# Nanobody substitutions against a putative tRNA methyltransferase

A glutamate in a loop of the target, a putative tRNA (adenine(37)-N6)-methyltransferase, formed a meeting point for serine, isoleucine and tyrosine side chains of a 117-residue nanobody. All structures here were modelled, so every effect on binding is a prediction rather than a measurement.

Target sequence: MTAADPTGFTFQPIGYLQTPFADKFGIPRQPTLAPHATGVLKLLPPYDRAEAVRGLEAFSHVWLTFVFHQTAGQWSPTVRPPRLGGNQRIGVFACRSPFRPNPLGLSLVQLRSISTDEGVVLTFSGVDLVDGTPILDIKPYIPYVESQPDARSGFVSGEPARLQVVFSELAEQQCQRYQTRYPELRALIVDVLTQDPRPAYADDPARRYGVRLYTLDVKWRCDGQSAFVESLDSL

Starting nanobody: QLQLVESGGGLVQAGGSLRLSCTASGSSNSMGWFRQGPGKEREFVAYITNFDGITYYADSVKGRFTISRDNAKNTLYLQMNSLKSEDTAVYYCAAIRYSFLPPYLVWGKGTRVTVSS

Structure prediction before any mutation:
């Protein structure tokens, strides 16, 4: 899109979301089951006005409208979603792939708190976005309007398997030492690894994986039933 | 502004029990206890999450200490049983703040626990 295209619409971020996720690998597929995946949004001027969030505290859940900023400008009419094992192509509008014409996303998050003491800062739990994701808008989730528990979901069905998370003696000691610098780190690691963040086609039980949380690389392996945390390395 | 007020410290005989309290002046947060012995760095003791009430303990206190909270009173407790001389320390209440990430700890002033033989 050129600067002279009058048929487009331009939006400005209201803020950039801070999250524990340095990249997309490790982000929970079911973020409502990852309560220790915390997000912090400080509103940018001129949106950092206390009156703009007045009354929002009455809602437990909100929609974040965001930009897939790392894939903007890359799209195809079909994609291979990881949930289908990567062997099947479907239409881009039949999935939630970031590789779409307008790189917009929707994320339902739990609103933890709002502070207006110095600007406007919102805290969320159950976030599923990479650190630094541009947020365009916040809207309350309204259950009686939006909840459709009997809706069909096509090929997106069934709960993914959960792994039991087991820590080595070294990893347990490291979590204890990190409690001051990274509060709730152990719980965050459990939230992430229980949802099996391996690449979609991973099938080698001898393979070692890393997931980046904050400035740490969590080294782990998987036997298909358990995730074994071996160590936490500084990046 | 979040404020944390500890109480319940004192002198206790080895093998005895003591209960520490910490009252918070703000919204519910994950909270915990740390301690600092003479000439040592501040170390983790226990914490409890605010979402699901999951507890975590340092190995040195497992089975002897129990952390709990009363959300109605916004008060954190630490029940310390089978106390040993190495438990002698200043005990600090801490709460997790999420003003930015990674989150950080807000500390109380501490309460002294002395375990005599």
């Amino acid at each position: 899109m050129t600067a002279a295209d009058p048929t487009g619409f331009t939006f400005q971020p209201i803020g950039y979301l801070q999250t524990p996720f340095a990249d997309k690998f490790g982000i929970p597929r079911q973020p409502t089951l990852a309560p220790h995946a915390t997000g912090v949004l400080k509103l940018l001027p001129p949106y950092d006005r206390a009156e703009a969030v007045r009354g929002l505290e009455a809602f437990s859940h909100v929609w974040l409208t965001f930009v897939f900023h790392q894939t903007a400008g890359q799209w195809s009419p079909t994609v291979r979603p990881p949930r289908l094992g990567g062997n099947q192509r479907i239409g881009v509008f039949a999935c939630r792939s970031p590789f779409r014409p307008n790189p917009l996303g929707l994320s339902l998050v739990q609103l933890r708190s709002i502070s207006t003491d110095e600007g406007v800062v919102l805290t969320f739990s159950g976030v599923d976005l990479v650190d630094g994701t541009p947020i365009l808008d916040i809207k309350p989730y309204i259950p009686y309007v939006e909840s459709q528990p009997d809706a069909r979901s096509g090929f997106v069905s069934g709960e993914p398997a959960r792994l039991q998370v087991v820590f080595s003696e070294l990893a347990e000691q490291q979590c204890q030492r990190y409690q001051t610098r990274y509060p709730e780190l152990r719980a965050l690691i459990v939230d992430v690894l229980t949802q099996d963040p391996r690449p979609a086609y991973a099938d080698d039980p001898a393979r070692r994986y890393g997931v980046r949380l904050y400035t740490l690389d969590v080294k782990w392996r998987c036997d298909g039933q358990s995730a074994f945390v071996e160590s936490l390395d500084s990046l | 502004q979040l404020q944390l007020v500890e109480s319940g410290g004192g002198l206790v005989q080895a093998g005895g029990s003591l209960r520490l309290s910490c009252t918070a002046s703000g919204s519910s947060n994950s909270m915990g206890w740390f301690r600092q012995g003479p000439g040592k760095e501040r170390e983790f003791v226990a914490y409890i999450t605010n979402f699901d009430g999951i507890t975590y303990y340092a190995d040195s206190v497992k089975g002897r200490f129990t952390i709990s909270r009363d959300n109605a009173k916004n008060t954190l407790y630490l029940q310390m049983n089978s106390l040993k001389s190495e438990d002698t320390a200043v005990y600090y209440c801490a709460a997790i703040r999420y003003s930015f990430l990674p989150p950080y700890l807000v500390w109380g002033k501490g309460t002294r626990v002395t375990v005599s033989s």

Numbering is sequential along each chain and follows no antibody scheme. The glutamate, target E184, initially accepted hydrogen bonds from binder S30 and Y98 and lay against binder Y47 and I96. Each round compared a variant with the reference, the best design up to that point, beginning with the starting nanobody.

## The CDR3 loop and the surroundings of target E184

In round 1, our calculations indicated that P103E strongly disfavored complex formation. Binder P103 had only grazed target R181, P183 and Y214, yet the glutamate variant could not be placed reliably. Such light contacts explain little, although the proline ring may have helped to shape the binder's CDR3 loop.

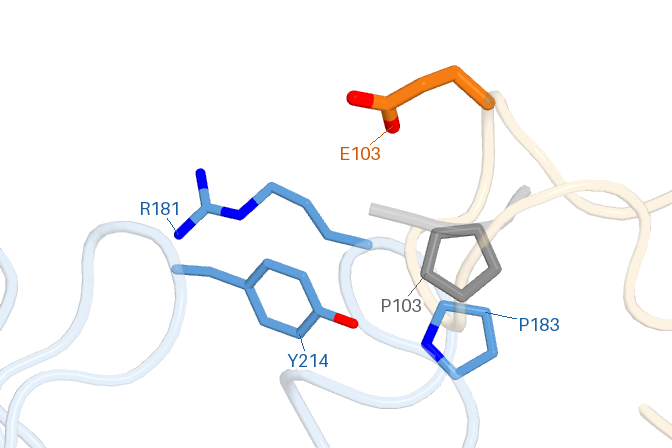
P103E laid onto the reference pose, with the old side chain in gray, the new one in orange and target R181, P183 and Y214 in blue. Here and below, any dashes link polar atoms that lie close in one sampled model; the text counts only contacts that most of the models share.

Round 2 combined S30K with F100V, which we read as a loss for predicted binding. Binder S30 had hydrogen-bonded to target E184, while F100 had brushed target Q18 and V40. The variant had no dependable binding geometry. Lysine complements glutamate in charge but may have been too long for the serine's place; the two substitutions were not separated.

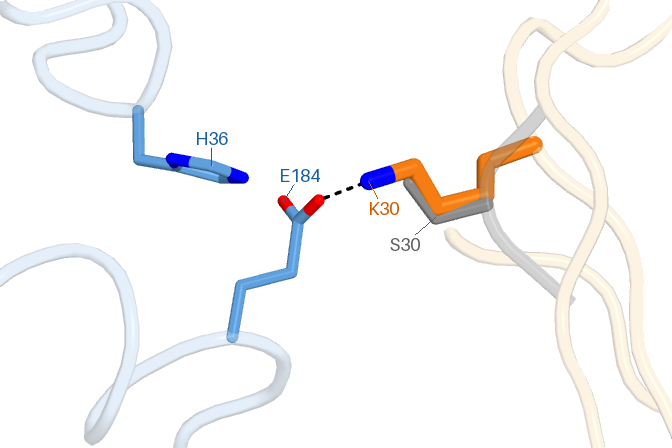
S30K, shown with target H36 and E184.

In round 3, Y98I within the binding loop was predicted to disfavor binding. The tyrosine had rested against target T38, R112 and T123, hydrogen-bonding to E184 and, through its backbone, to T123. Isoleucine kept only the packing with T38 and T123, presumably because it lacks both the reach of the ring and its hydroxyl.

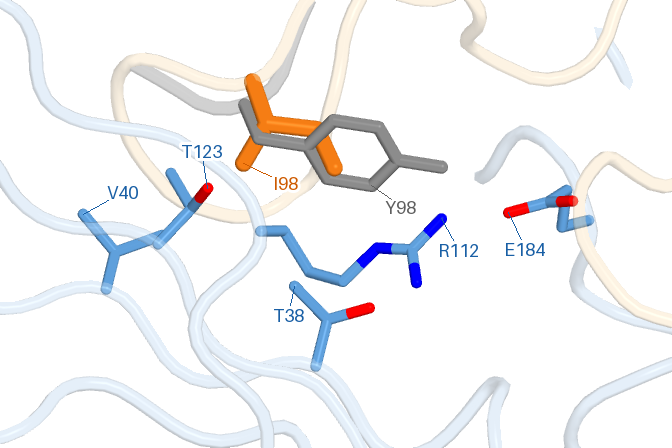
Y98I among target T38, V40, R112, T123 and E184.

Had round 4's I96L been adopted, the target would be expected to be held far more weakly. Binder I96 had packed against target P183 and E184, whereas leucine yielded no credible complex. Because these isomers are similar in size and hydrophobicity, the result suggested a need for isoleucine's shape, which branches next to the backbone.

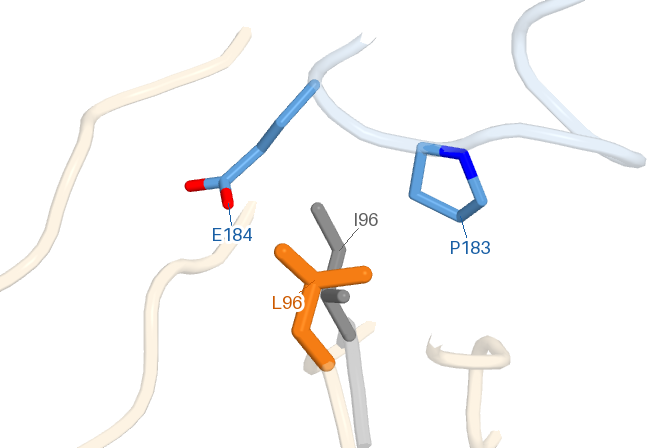
I96L beside target P183 and E184.

Of the reference and the L101E variant of round 5, the better predicted binder was by far the reference. Binder L101 had covered target Q18, T19, T38 and V40, and with glutamate the model found no convincing arrangement. Burying a carboxylate against this uncharged patch would probably strip it of water with little compensation.

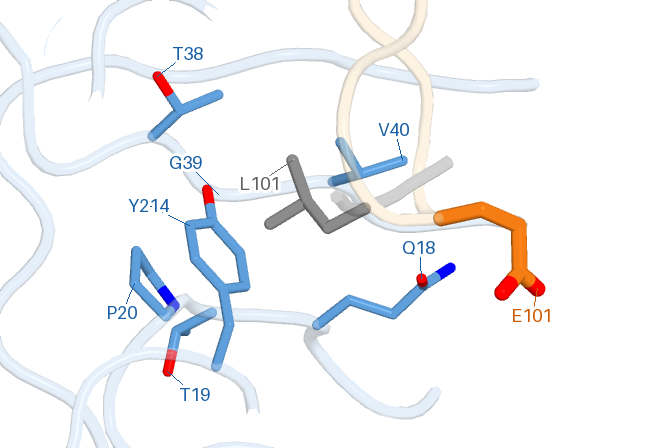
L101E laid onto the reference pose, with target residues including Q18, T19, T38 and V40.

According to the structural model, S30N with L101H in round 6 greatly decreased binding. The pair replaced both the serine bonded to target E184 and the leucine over target T38 and V40, and the binder's placement became uncertain. Asparagine is larger than serine and histidine more polar than leucine, so either could have been responsible.

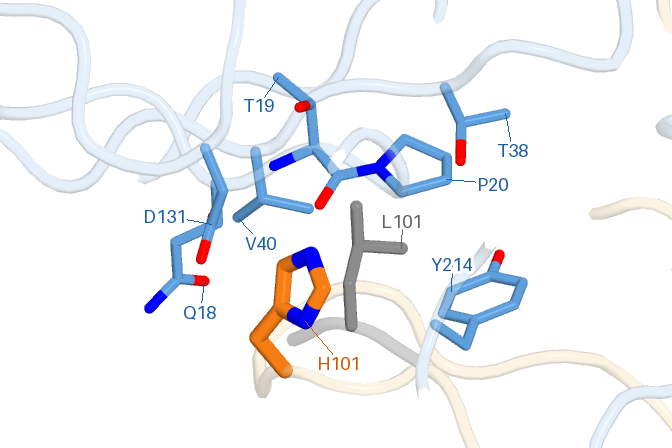
L101H with target residues including Q18, T38, V40, D131 and Y214.

In round 7, our calculations indicated that F51N with I96M strongly disfavored complex formation. Binder F51 had lain against target P35, R112 and S125, and I96 against P183 and E184; no trustworthy pose remained. The outcome fitted the sensitivity already seen at position 96, but losing the nonpolar ring at position 51 may also have contributed.

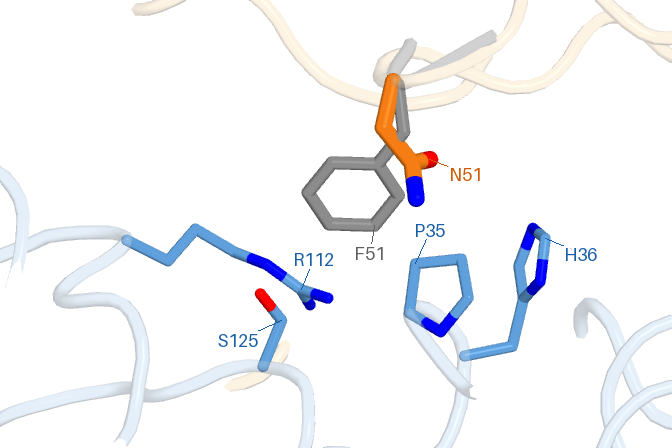
F51N laid onto the reference pose near target P35, H36, R112 and S125.

## Target residues P183 to A187

We read round 8's I54Y as a gain for predicted binding, and this variant became the reference. Binder I54 had made no lasting contact, whereas tyrosine hydrogen-bonded to target R186 and packed against A187. Its longer, hydroxyl-tipped side chain apparently bridged a gap to this helix.

Other binder residues adjusted. Y56 exchanged its contact with target A187 for packing against Q176 and a hydrogen bond to E172, and binder T49 reached target E184. Binder F51 and Y98 lost contact with target S125 and R112, respectively.

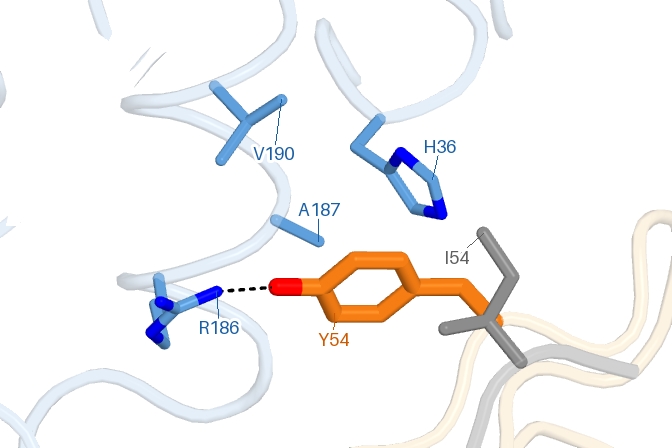
I54Y with target H36, R186, A187 and V190.

In round 9, I96N within the binding region was predicted to disfavor binding severely. Where isoleucine had fitted against target P183 and E184, asparagine left the complex poorly defined. Like leucine and methionine, it lacks a branch next to the backbone, and its polar amide is probably also a poor partner for a proline ring.

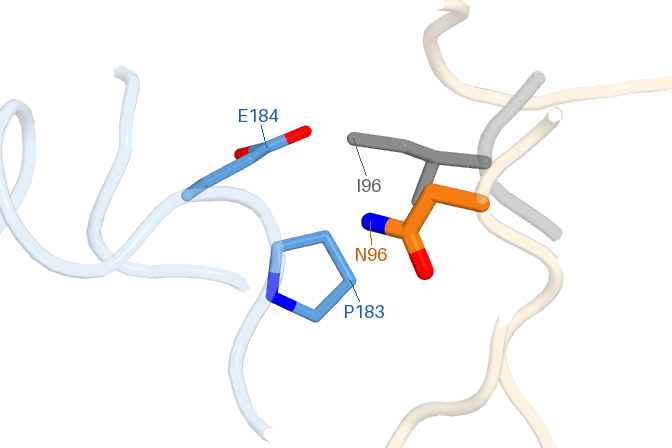
I96N next to target P183 and E184.

## The target's strands and the binder's framework

Had F51Y and L101M been adopted together in round 10, the modelled hold on the target would have been weaker. Binder Y51 kept target P35 and R112 and added a hydrogen bond to R112, but lost H36. Binder M101 retained the leucine's contacts, including a backbone hydrogen bond to target Q18, and extended to P20 and Y214. Elsewhere, binder T49 parted from target E184, and binder P103 from target P183. These mixed changes neither clearly explained the decline nor implicated one substitution.

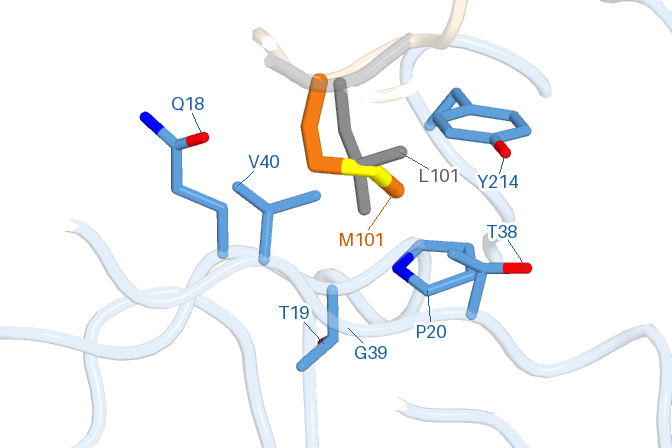
L101M with target residues including Q18, T19, P20, T38, V40 and Y214.

Between the reference and the Y47L variant of round 11, the better predicted binder was the variant, which was carried forward. This framework tyrosine had contacted target Q179 and E184 and hydrogen-bonded to the backbone of A187, while leucine only skimmed Q179 and P183. Binder Y98 gained packing against target R112 and E184, although binder P103 lost target P183. The smaller residue may have let Y98 settle more favorably, since its own contacts did not account for the gain.

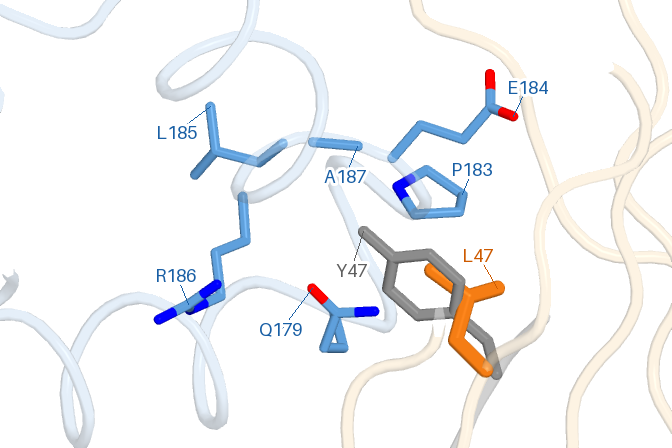
Y47L facing target Q179 and the stretch from P183 to A187.

According to the structural model, F51L in round 12 left binding essentially unaffected, and the reference was retained. Leucine met target P35 and R112 just as phenylalanine had, and binder Y98 added a hydrogen bond to R112. A nonpolar side chain seemed sufficient here, with no need for an aromatic ring.

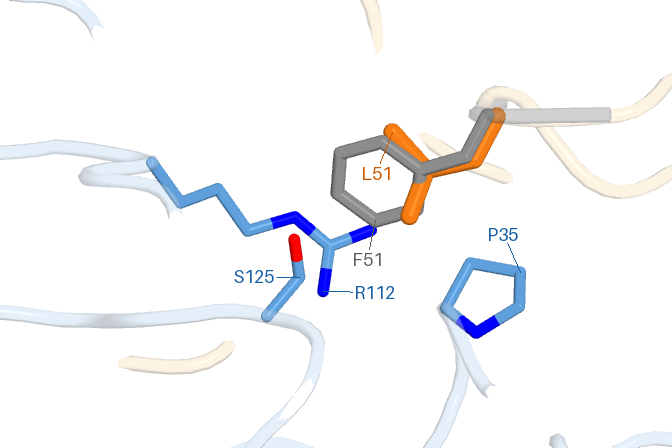
F51L beside target P35, R112 and S125.

In round 13, our calculations indicated that F51L together with F100L favored complex formation, and both entered the reference. Binder L51 again met target P35 and R112, while L100 kept a faint contact with V40 and gave up the one with Q18. Binder P103 gained target T38, binder F44 lost target Q176, and binder L101 lost its backbone hydrogen bond to Q18. Since F51L alone had been neutral, the comparison pointed to F100L, either by itself or in concert with L51. The contacts offered no clear reason.

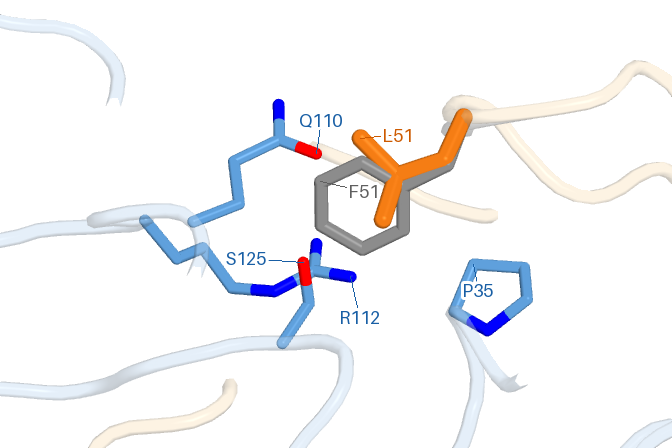
F51L with target P35, Q110, R112 and S125.

## The target loop from Y182 to E184

We read P102Y, in round 14, as a large loss for predicted binding. Binder P102 had nestled against target R181, Y182 and Y214, but the tyrosine variant adopted no well-supported orientation. A bulky ring may not have fitted there, and removing proline could also have loosened the binder's loop.

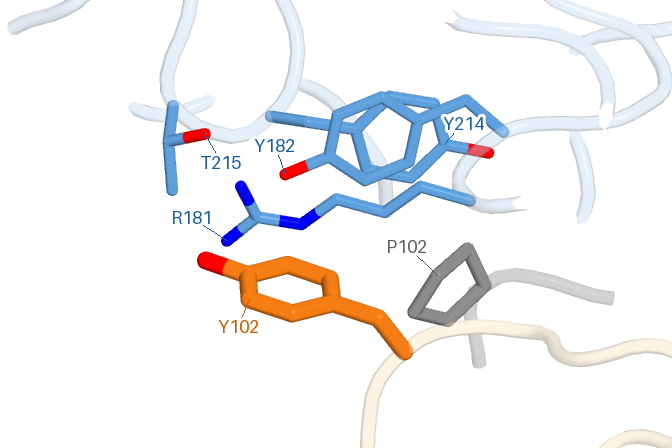
P102Y among target R181, Y182, Y214 and T215.

In round 15, S30Y within the binding region was predicted to disfavor binding strongly. The serine's hydrogen bond to target E184 gave way to tyrosine packing against P183. Binder T49 also lost target H36, binder L101 lost target Y214, and binder Y98 lost its backbone hydrogen bond to target T123. Such scattered losses suggested that the large side chain had shifted the whole binder.

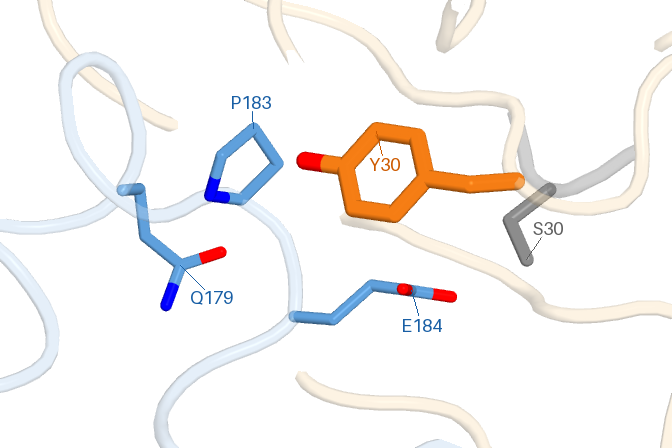
S30Y near target Q179, P183 and E184.

## The interface as a whole

The best design came from round 13 and carried Y47L, F51L, I54Y and F100L. Its predicted binding was far better than that of the starting nanobody, and its interface was modelled with confidence.

Final nanobody: QLQLVESGGGLVQAGGSLRLSCTASGSSNSMGWFRQGPGKEREFVALITNLDGYTYYADSVKGRFTISRDNAKNTLYLQMNSLKSEDTAVYYCAAIRYSLLPPYLVWGKGTRVTVSS

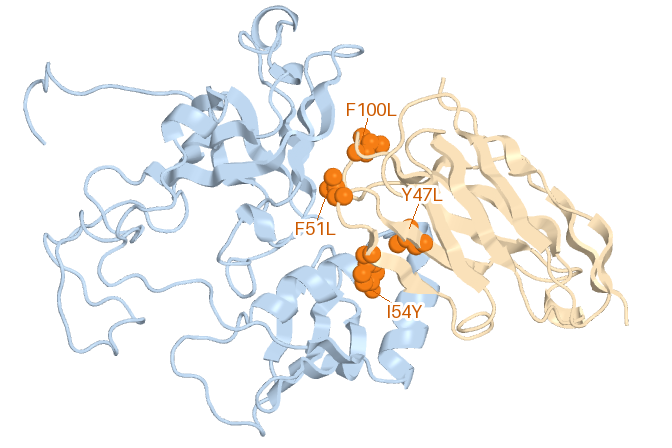
The final complex, with the target in pale blue, the binder in pale orange and side chains that differ from the start as orange spheres.

Around target P183 and E184, the predictions favored a binder with a small hydrogen-bonding serine at position 30, isoleucine at 96 and a tyrosine at 98 that reached both E184 and the strand bearing T123. They also favored leucine at 101, over target T38 and V40, and prolines at 102 and 103. Along the target's helices, the preferred residue at binder position 54 was a tyrosine able to bond to R186. Binder F34, F44, Y56 and L105 also contacted this helical surface but were never varied.

Leucine was preferred to tyrosine at binder position 47, matched phenylalanine at 51 and was favored at 100 alongside L51. The predictions argued against bulk at 30, glutamate at 101 or 103, tyrosine at 102 and even a conservative replacement of I96.